# Side-chain swaps in a nanobody against an Hpt domain-containing protein

The target is an Hpt domain-containing protein from Rhodobacterales.

Target sequence: MIDWNKVHELREDIGREDFSEVVDLFLEEVELTIAALGNADRSMEHDLHFLKGSASNLGFVAFADLCRQGETAASQGNAGKVNVPEIVGIYRDSKDAFLTDFDLKLAG

Starting nanobody, numbered sequentially along the chain: EVQLVESGGGLVQPGGSLRLSCAASGFPLIYYYMSWVRQAPGKGLEWIGRIWLAGGTIYNPSLKSLVTISRDNSKNTLYLQMNSLRAEDTATYYCARAEGLNPHDLGDLDIWGQGTTVTVSS

All structures and changes in binding described here are computed predictions, not measurements.

## Trial 1: p.Leu101Pro

Proline replaces Leu101 in the binder's CDR3, which rests against target Leu10, Val22, Phe26, Asn57 and Leu58 and makes a backbone hydrogen bond to Asn57. The swap is predicted to be deleterious, so the starting nanobody remains the working design.

Pro101 keeps only the packing against target Asn57. Its compact ring probably cannot reach the hydrophobic patch that leucine covers.

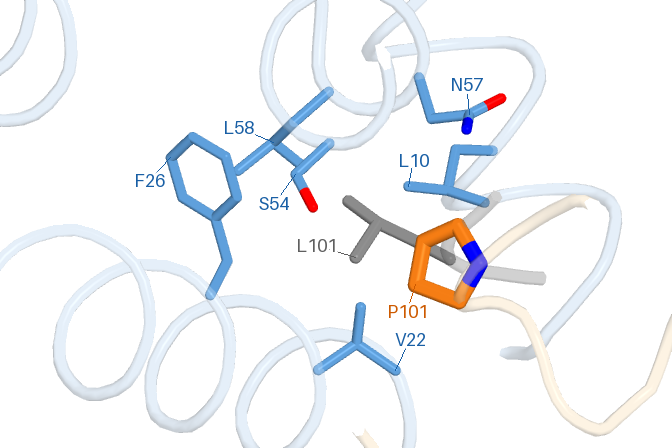
The p.Leu101Pro swap, with the old side chain gray, the new one orange, and target residues including Val22, Phe26 and Asn57 blue. Here and below, any dashes link polar atoms that lie close in one sampled model; a bond that most other predictions lack is treated as absent in the text.

## Trial 2: p.Trp52Lys

Trp52 in CDR2, lying against target Val22, Leu25 and Glu29, becomes lysine. Predicted affinity decreases sharply, and tryptophan stays.

The variant cannot be placed reliably on the target. Although lysine could in principle pair with target Glu29, a flexible, charged chain is probably a poor substitute for a ring on this partly nonpolar surface.

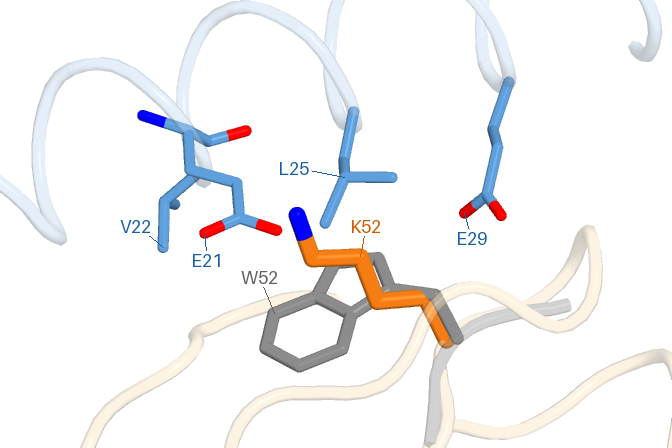
The p.Trp52Lys variant overlaid on the earlier design's pose, beside target Glu21, Val22, Leu25 and Glu29.

## Trial 3: p.Trp52Phe and p.Ala54Val

The same tryptophan becomes phenylalanine, while CDR2's Ala54, whose backbone hydrogen-bonds to target Glu29, becomes valine. Predicted binding is improved, and both swaps enter the working design.

Phe52 touches only target Leu25, while Val54 keeps the backbone bond and adds packing against target Glu29. Binder Tyr33 also shifts its hydrogen bond from target Ser54 to Glu29. A closer fit around this glutamate may explain the gain, but neither swap can be credited alone.

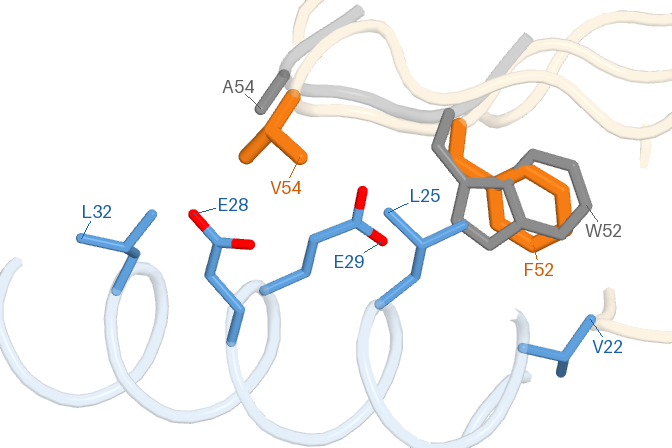
The p.Trp52Phe and p.Ala54Val swaps near target Val22, Leu25, Glu28 and Glu29.

## Trial 4: p.Tyr32His and p.Asn102Ser

Histidine replaces CDR1's Tyr32, which grazes target His46 and His49. Serine replaces CDR3's Asn102, which touches target Leu10 and hydrogen-bonds to Asp13. The pair ranks worse and is dropped.

His32 has no consistent partner, and Ser102 keeps the bond to target Asp13 but loses Leu10. Either smaller side chain could be responsible.

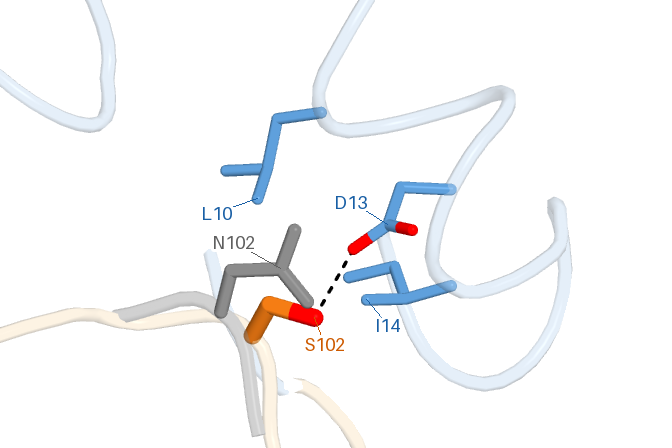
The p.Asn102Ser swap beside target Leu10, Asp13 and Ile14.

## Trial 5: p.Ile58Asn

Ile58 in CDR2, which sits against target Asp18, Glu21 and Val22, becomes asparagine. This is predicted to diminish binding greatly, so isoleucine is retained.

No dependable model of the complex emerges. Even acidic residues have nonpolar carbons in their side chains, and isoleucine plausibly covers these and the valine better than a polar amide can.

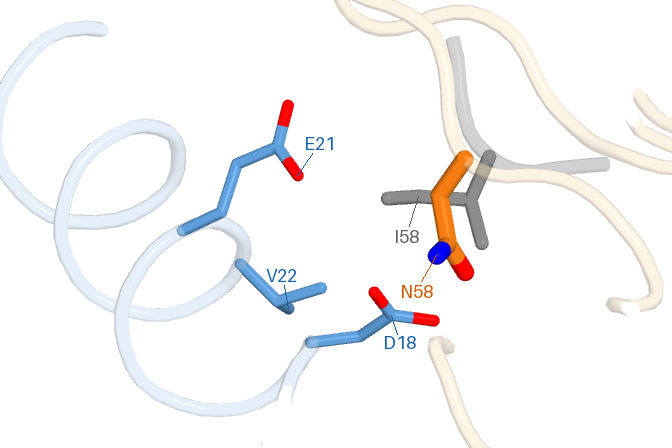
The p.Ile58Asn swap with target Asp18, Glu21 and Val22.

## Trial 6: p.Tyr31Ser

Serine replaces CDR1's Tyr31, which spans target Arg42, Ser43, His46 and Asp47 and hydrogen-bonds to the Ser43 backbone. Predicted binding is reduced, and tyrosine stays.

Ser31 reaches only target His46, through packing and a backbone hydrogen bond. Both side chains carry a hydroxyl, so the ring's reach and breadth are probably what matter.

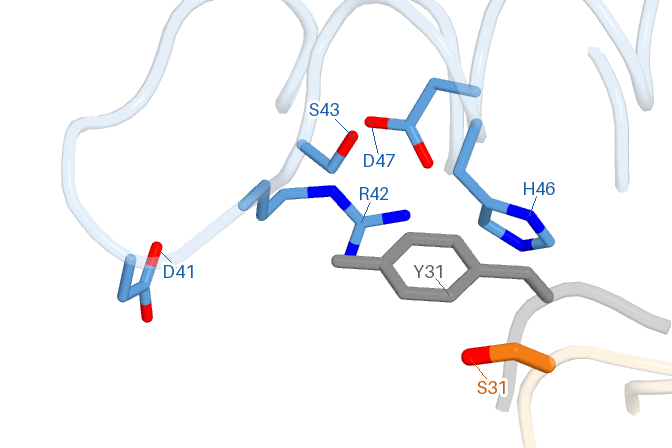
The p.Tyr31Ser swap near target Arg42, Ser43, His46 and Asp47.

## Trial 7: p.Phe52Ile

Binder Phe52, resting on target Leu25, becomes isoleucine. The variant ranks far worse and is discarded.

Its position on the target is uncertain. Taken with the lysine result, this suggests that position 52 needs a flat aromatic ring and that hydrophobicity alone is insufficient.

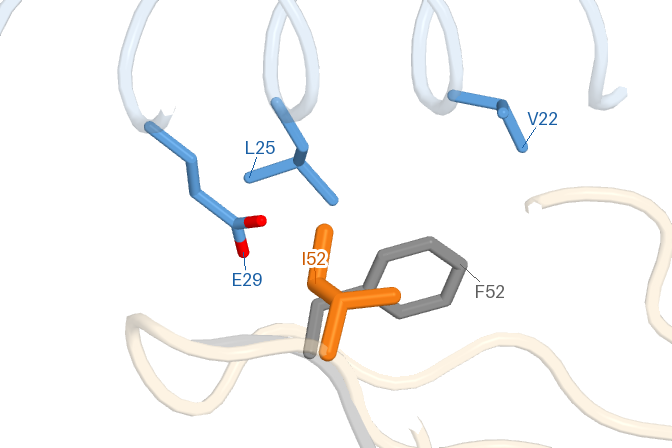
The p.Phe52Ile swap beside target Val22, Leu25 and Glu29.

## Trial 8: p.Tyr32Asn and p.Leu101Phe

Binder Tyr32, still brushing target His46 and His49, becomes asparagine. Binder Leu101, now against target Val22, Phe26, Ser54 and Asn57, becomes phenylalanine. Predicted affinity decreases, and neither swap is kept.

Phe101 adds target Leu10 and Leu58, but Asn32 makes no lasting contact, and binder Tyr31 loses target Ser43 and Asp47. The CDR1 losses may outweigh the extra packing, though the two swaps cannot be separated here.

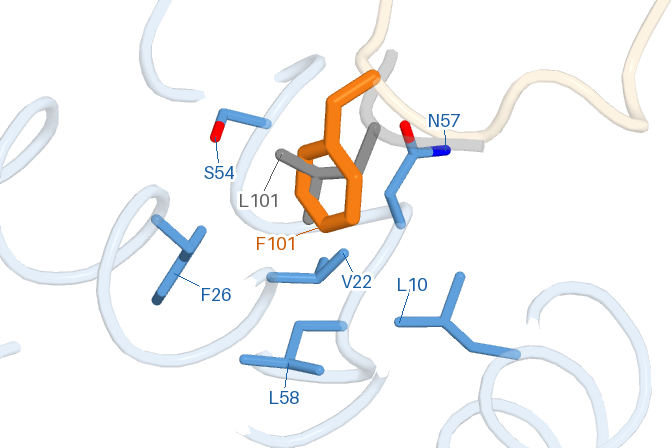
The p.Leu101Phe swap among target Leu10, Val22, Phe26, Asn57 and Leu58.

## Trial 9: p.Pro28Ser

Pro28 in CDR1, which leans on target His46, becomes serine. The swap is predicted to be beneficial and joins the working design.

Ser28 has no regular target partner, and binder Tyr31 loses target Arg42, so the contacts do not explain the gain. Removing proline's backbone constraint might let the loop settle more comfortably.

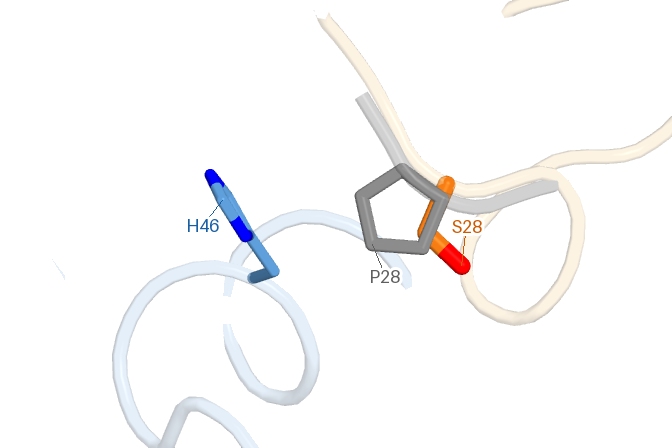
The p.Pro28Ser swap beside target His46.

## Trial 10: p.Tyr32Asn

Binder Tyr32, now lying against target His49, becomes asparagine, this time alone. Predicted binding is reduced, so tyrosine remains.

Asn32 does not hold onto the target, although binder Leu101 regains target Leu10 and Leu58. Tyrosine's large ring may support the edge of the interface, and its removal could also account for trial 8.

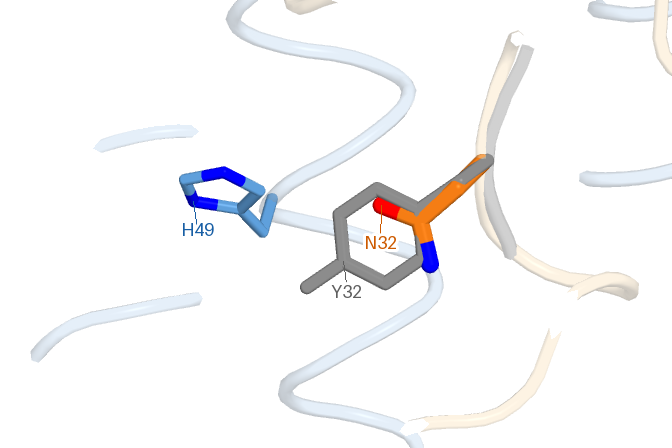
The p.Tyr32Asn swap beside target His49.

## Trial 11: p.Tyr33Phe and p.Leu101Ile

Phenylalanine replaces CDR1's Tyr33, which hydrogen-bonds to target Glu29 and touches Phe50. Isoleucine replaces binder Leu101, which contacts target Val22, Phe26, Ser54 and Asn57. Together they are predicted to diminish binding and are set aside.

Lacking a hydroxyl, Phe33 loses the bond to target Glu29 while packing against Phe50 and Ser54. Ile101 gains target Leu10 and Leu58 but loses Phe26. Either loss could matter.

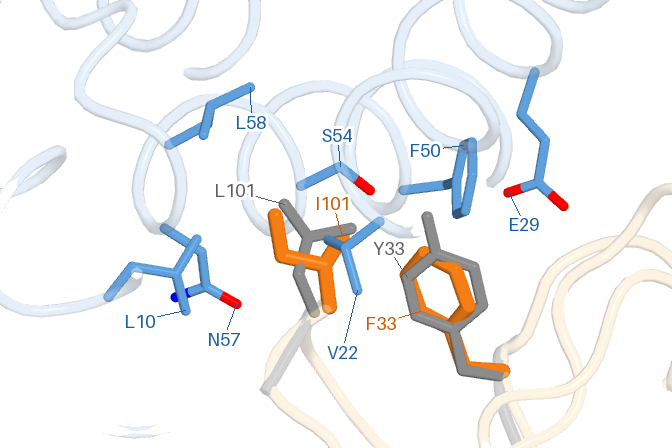
The p.Tyr33Phe and p.Leu101Ile swaps with target Val22, Glu29, Phe50 and Asn57.

## Trial 12: p.Ile30Tyr

Ile30 in CDR1, which only skims target Arg42, becomes tyrosine. The swap is predicted to be strongly deleterious, and isoleucine stays.

Tyr30 skims the same arginine, leaving the result unexplained by contacts. One possibility is that isoleucine helps maintain the loop's shape.

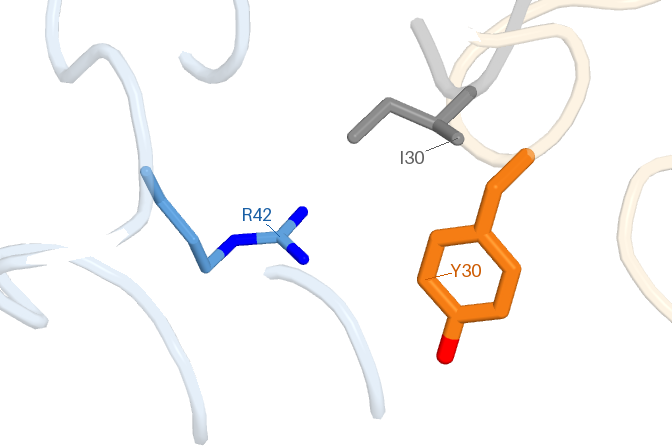
The p.Ile30Tyr swap near target Arg42.

## Trial 13: p.Gly100Asn

Asparagine replaces CDR3's Gly100, which lightly touches target Asn57. Predicted binding is essentially unchanged, and the working design keeps glycine.

Asn100 packs against target Asn57, while binder Leu101 loses its backbone bond to that residue. Binder Tyr33 also gains a hydrogen bond to target Ser54, so gains and losses may cancel.

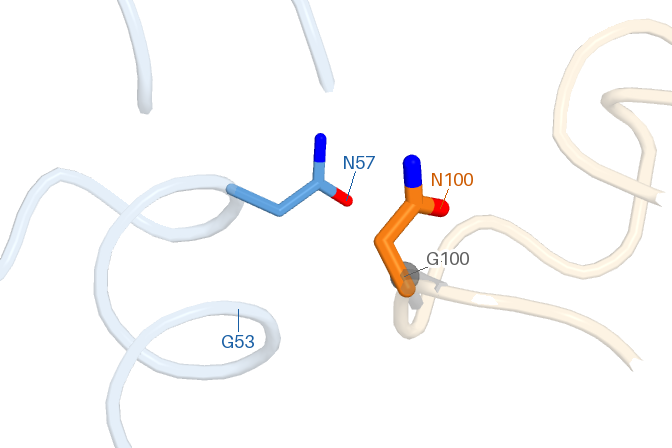
The p.Gly100Asn swap beside target Gly53 and Asn57.

## Trial 14: p.Val54Ala and p.Leu101Phe

Binder Val54, against target Glu28 and Glu29, reverts to alanine. Binder Leu101, against target Val22, Phe26, Ser54 and Asn57, becomes phenylalanine. The combination ranks worse and is not carried forward.

Ala54 loses target Glu28, and Phe101 adds target Leu10. Elsewhere, binder Ile58 loses target Asp18 and Glu21, and binder His104 loses target Ile14. The larger ring may shift the interface, or the lost valine packing may be to blame.

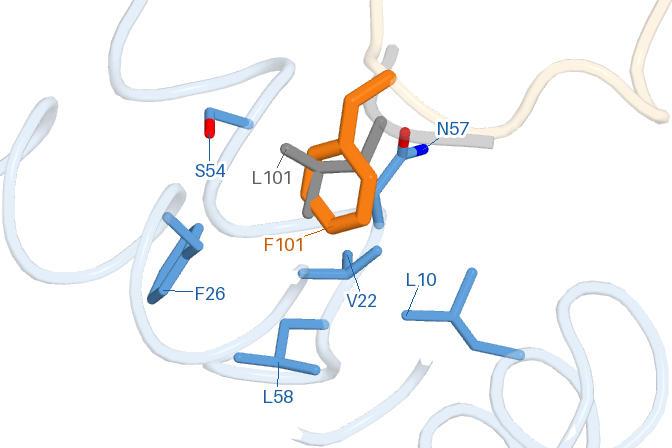
The p.Leu101Phe swap with target Leu10, Val22, Phe26, Ser54 and Asn57.

## Trial 15: p.Glu99Leu and p.Asn102Leu

Two CDR3 residues become leucine: Glu99, which hydrogen-bonds to target His49, and Asn102, which hydrogen-bonds to target Asp13 and touches Leu10. Predicted affinity decreases steeply, and both swaps are dropped.

The modelled arrangement is too uncertain to read. Leucine's side chain cannot form either hydrogen bond, which suggests that at least one of these positions needs polarity.

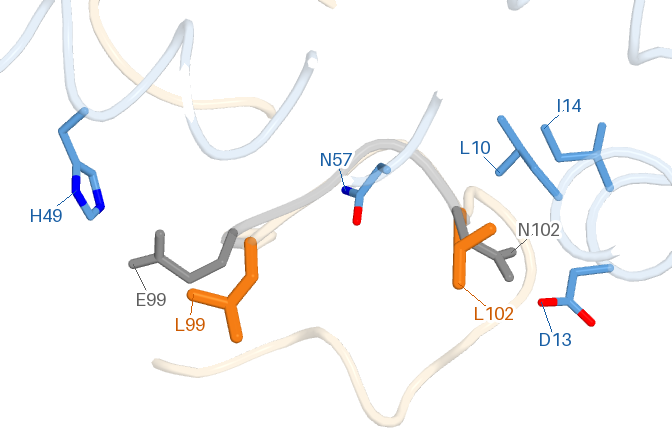
The p.Glu99Leu and p.Asn102Leu swaps near target Leu10, Asp13 and His49.

## Trial 16: p.Tyr33Arg

Binder Tyr33, hydrogen-bonded to target Glu29 and resting on Phe50, becomes arginine. This is predicted to boost binding greatly, and the working design takes it up.

Arg33 forms a salt bridge with target Glu29, stays against Phe50 and hydrogen-bonds to Ser54. Its long chain seems to preserve the packing while its positive tip complements the glutamate. These gains apparently outweigh the hydrogen bonds lost by binder Val54 and Asn102.

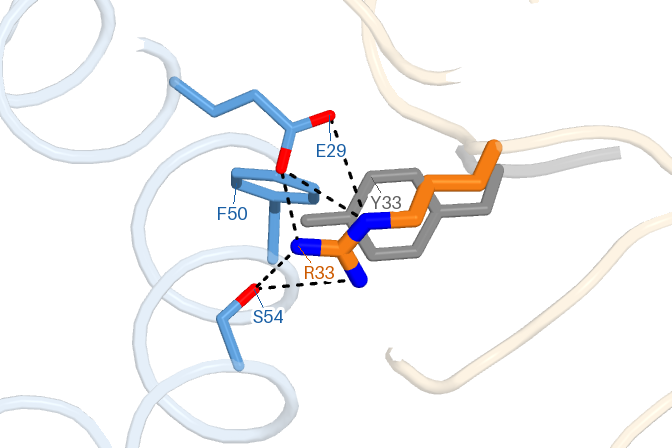
The p.Tyr33Arg swap with target Glu29, Phe50 and Ser54.

## The resulting design

The best design overall carries p.Pro28Ser, p.Tyr33Arg, p.Trp52Phe and p.Ala54Val. It ranks far better than the start, and its interface is predicted with confidence.

Final sequence: EVQLVESGGGLVQPGGSLRLSCAASGFSLIYYRMSWVRQAPGKGLEWIGRIFLVGGTIYNPSLKSLVTISRDNSKNTLYLQMNSLRAEDTATYYCARAEGLNPHDLGDLDIWGQGTTVTVSS

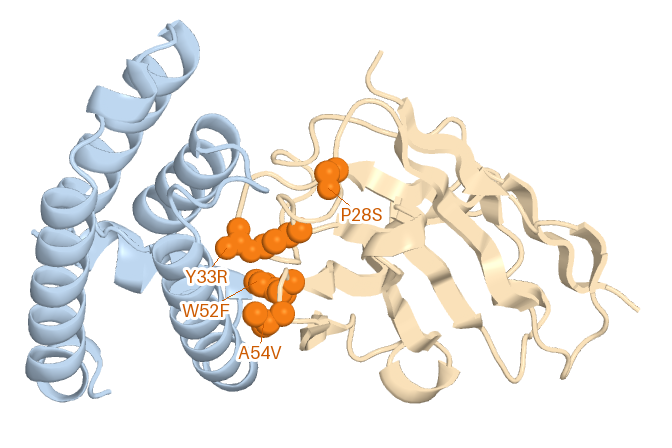
The whole final complex, with the target pale blue, the binder pale orange and side chains that differ from the start as orange spheres.

## What this target wants from a binder

The predictions favor surrounding target Glu29 with arginine at binder position 33, the clearest single gain, and packing from binder positions 52 to 54. They prefer an aromatic ring at 52, with phenylalanine doing well alongside Val54.

Elsewhere on the binder, they favor hydrophobic Ile58 and Leu101 around target Val22, and Tyr31 reaching target Ser43, His46 and Asp47. Ser28, Ile30 and Tyr32 are preferred despite little direct contact. Polar Glu99 and Asn102 seem worth keeping, though neither is tested alone.

The predictions argue against lysine or isoleucine at 52, asparagine at 58, tyrosine at 30, proline at 101, smaller side chains at 31 or 32, and paired leucines at 99 and 102. Extra contacts at one position do not guarantee better predicted binding, so each swap needs judging across the whole interface.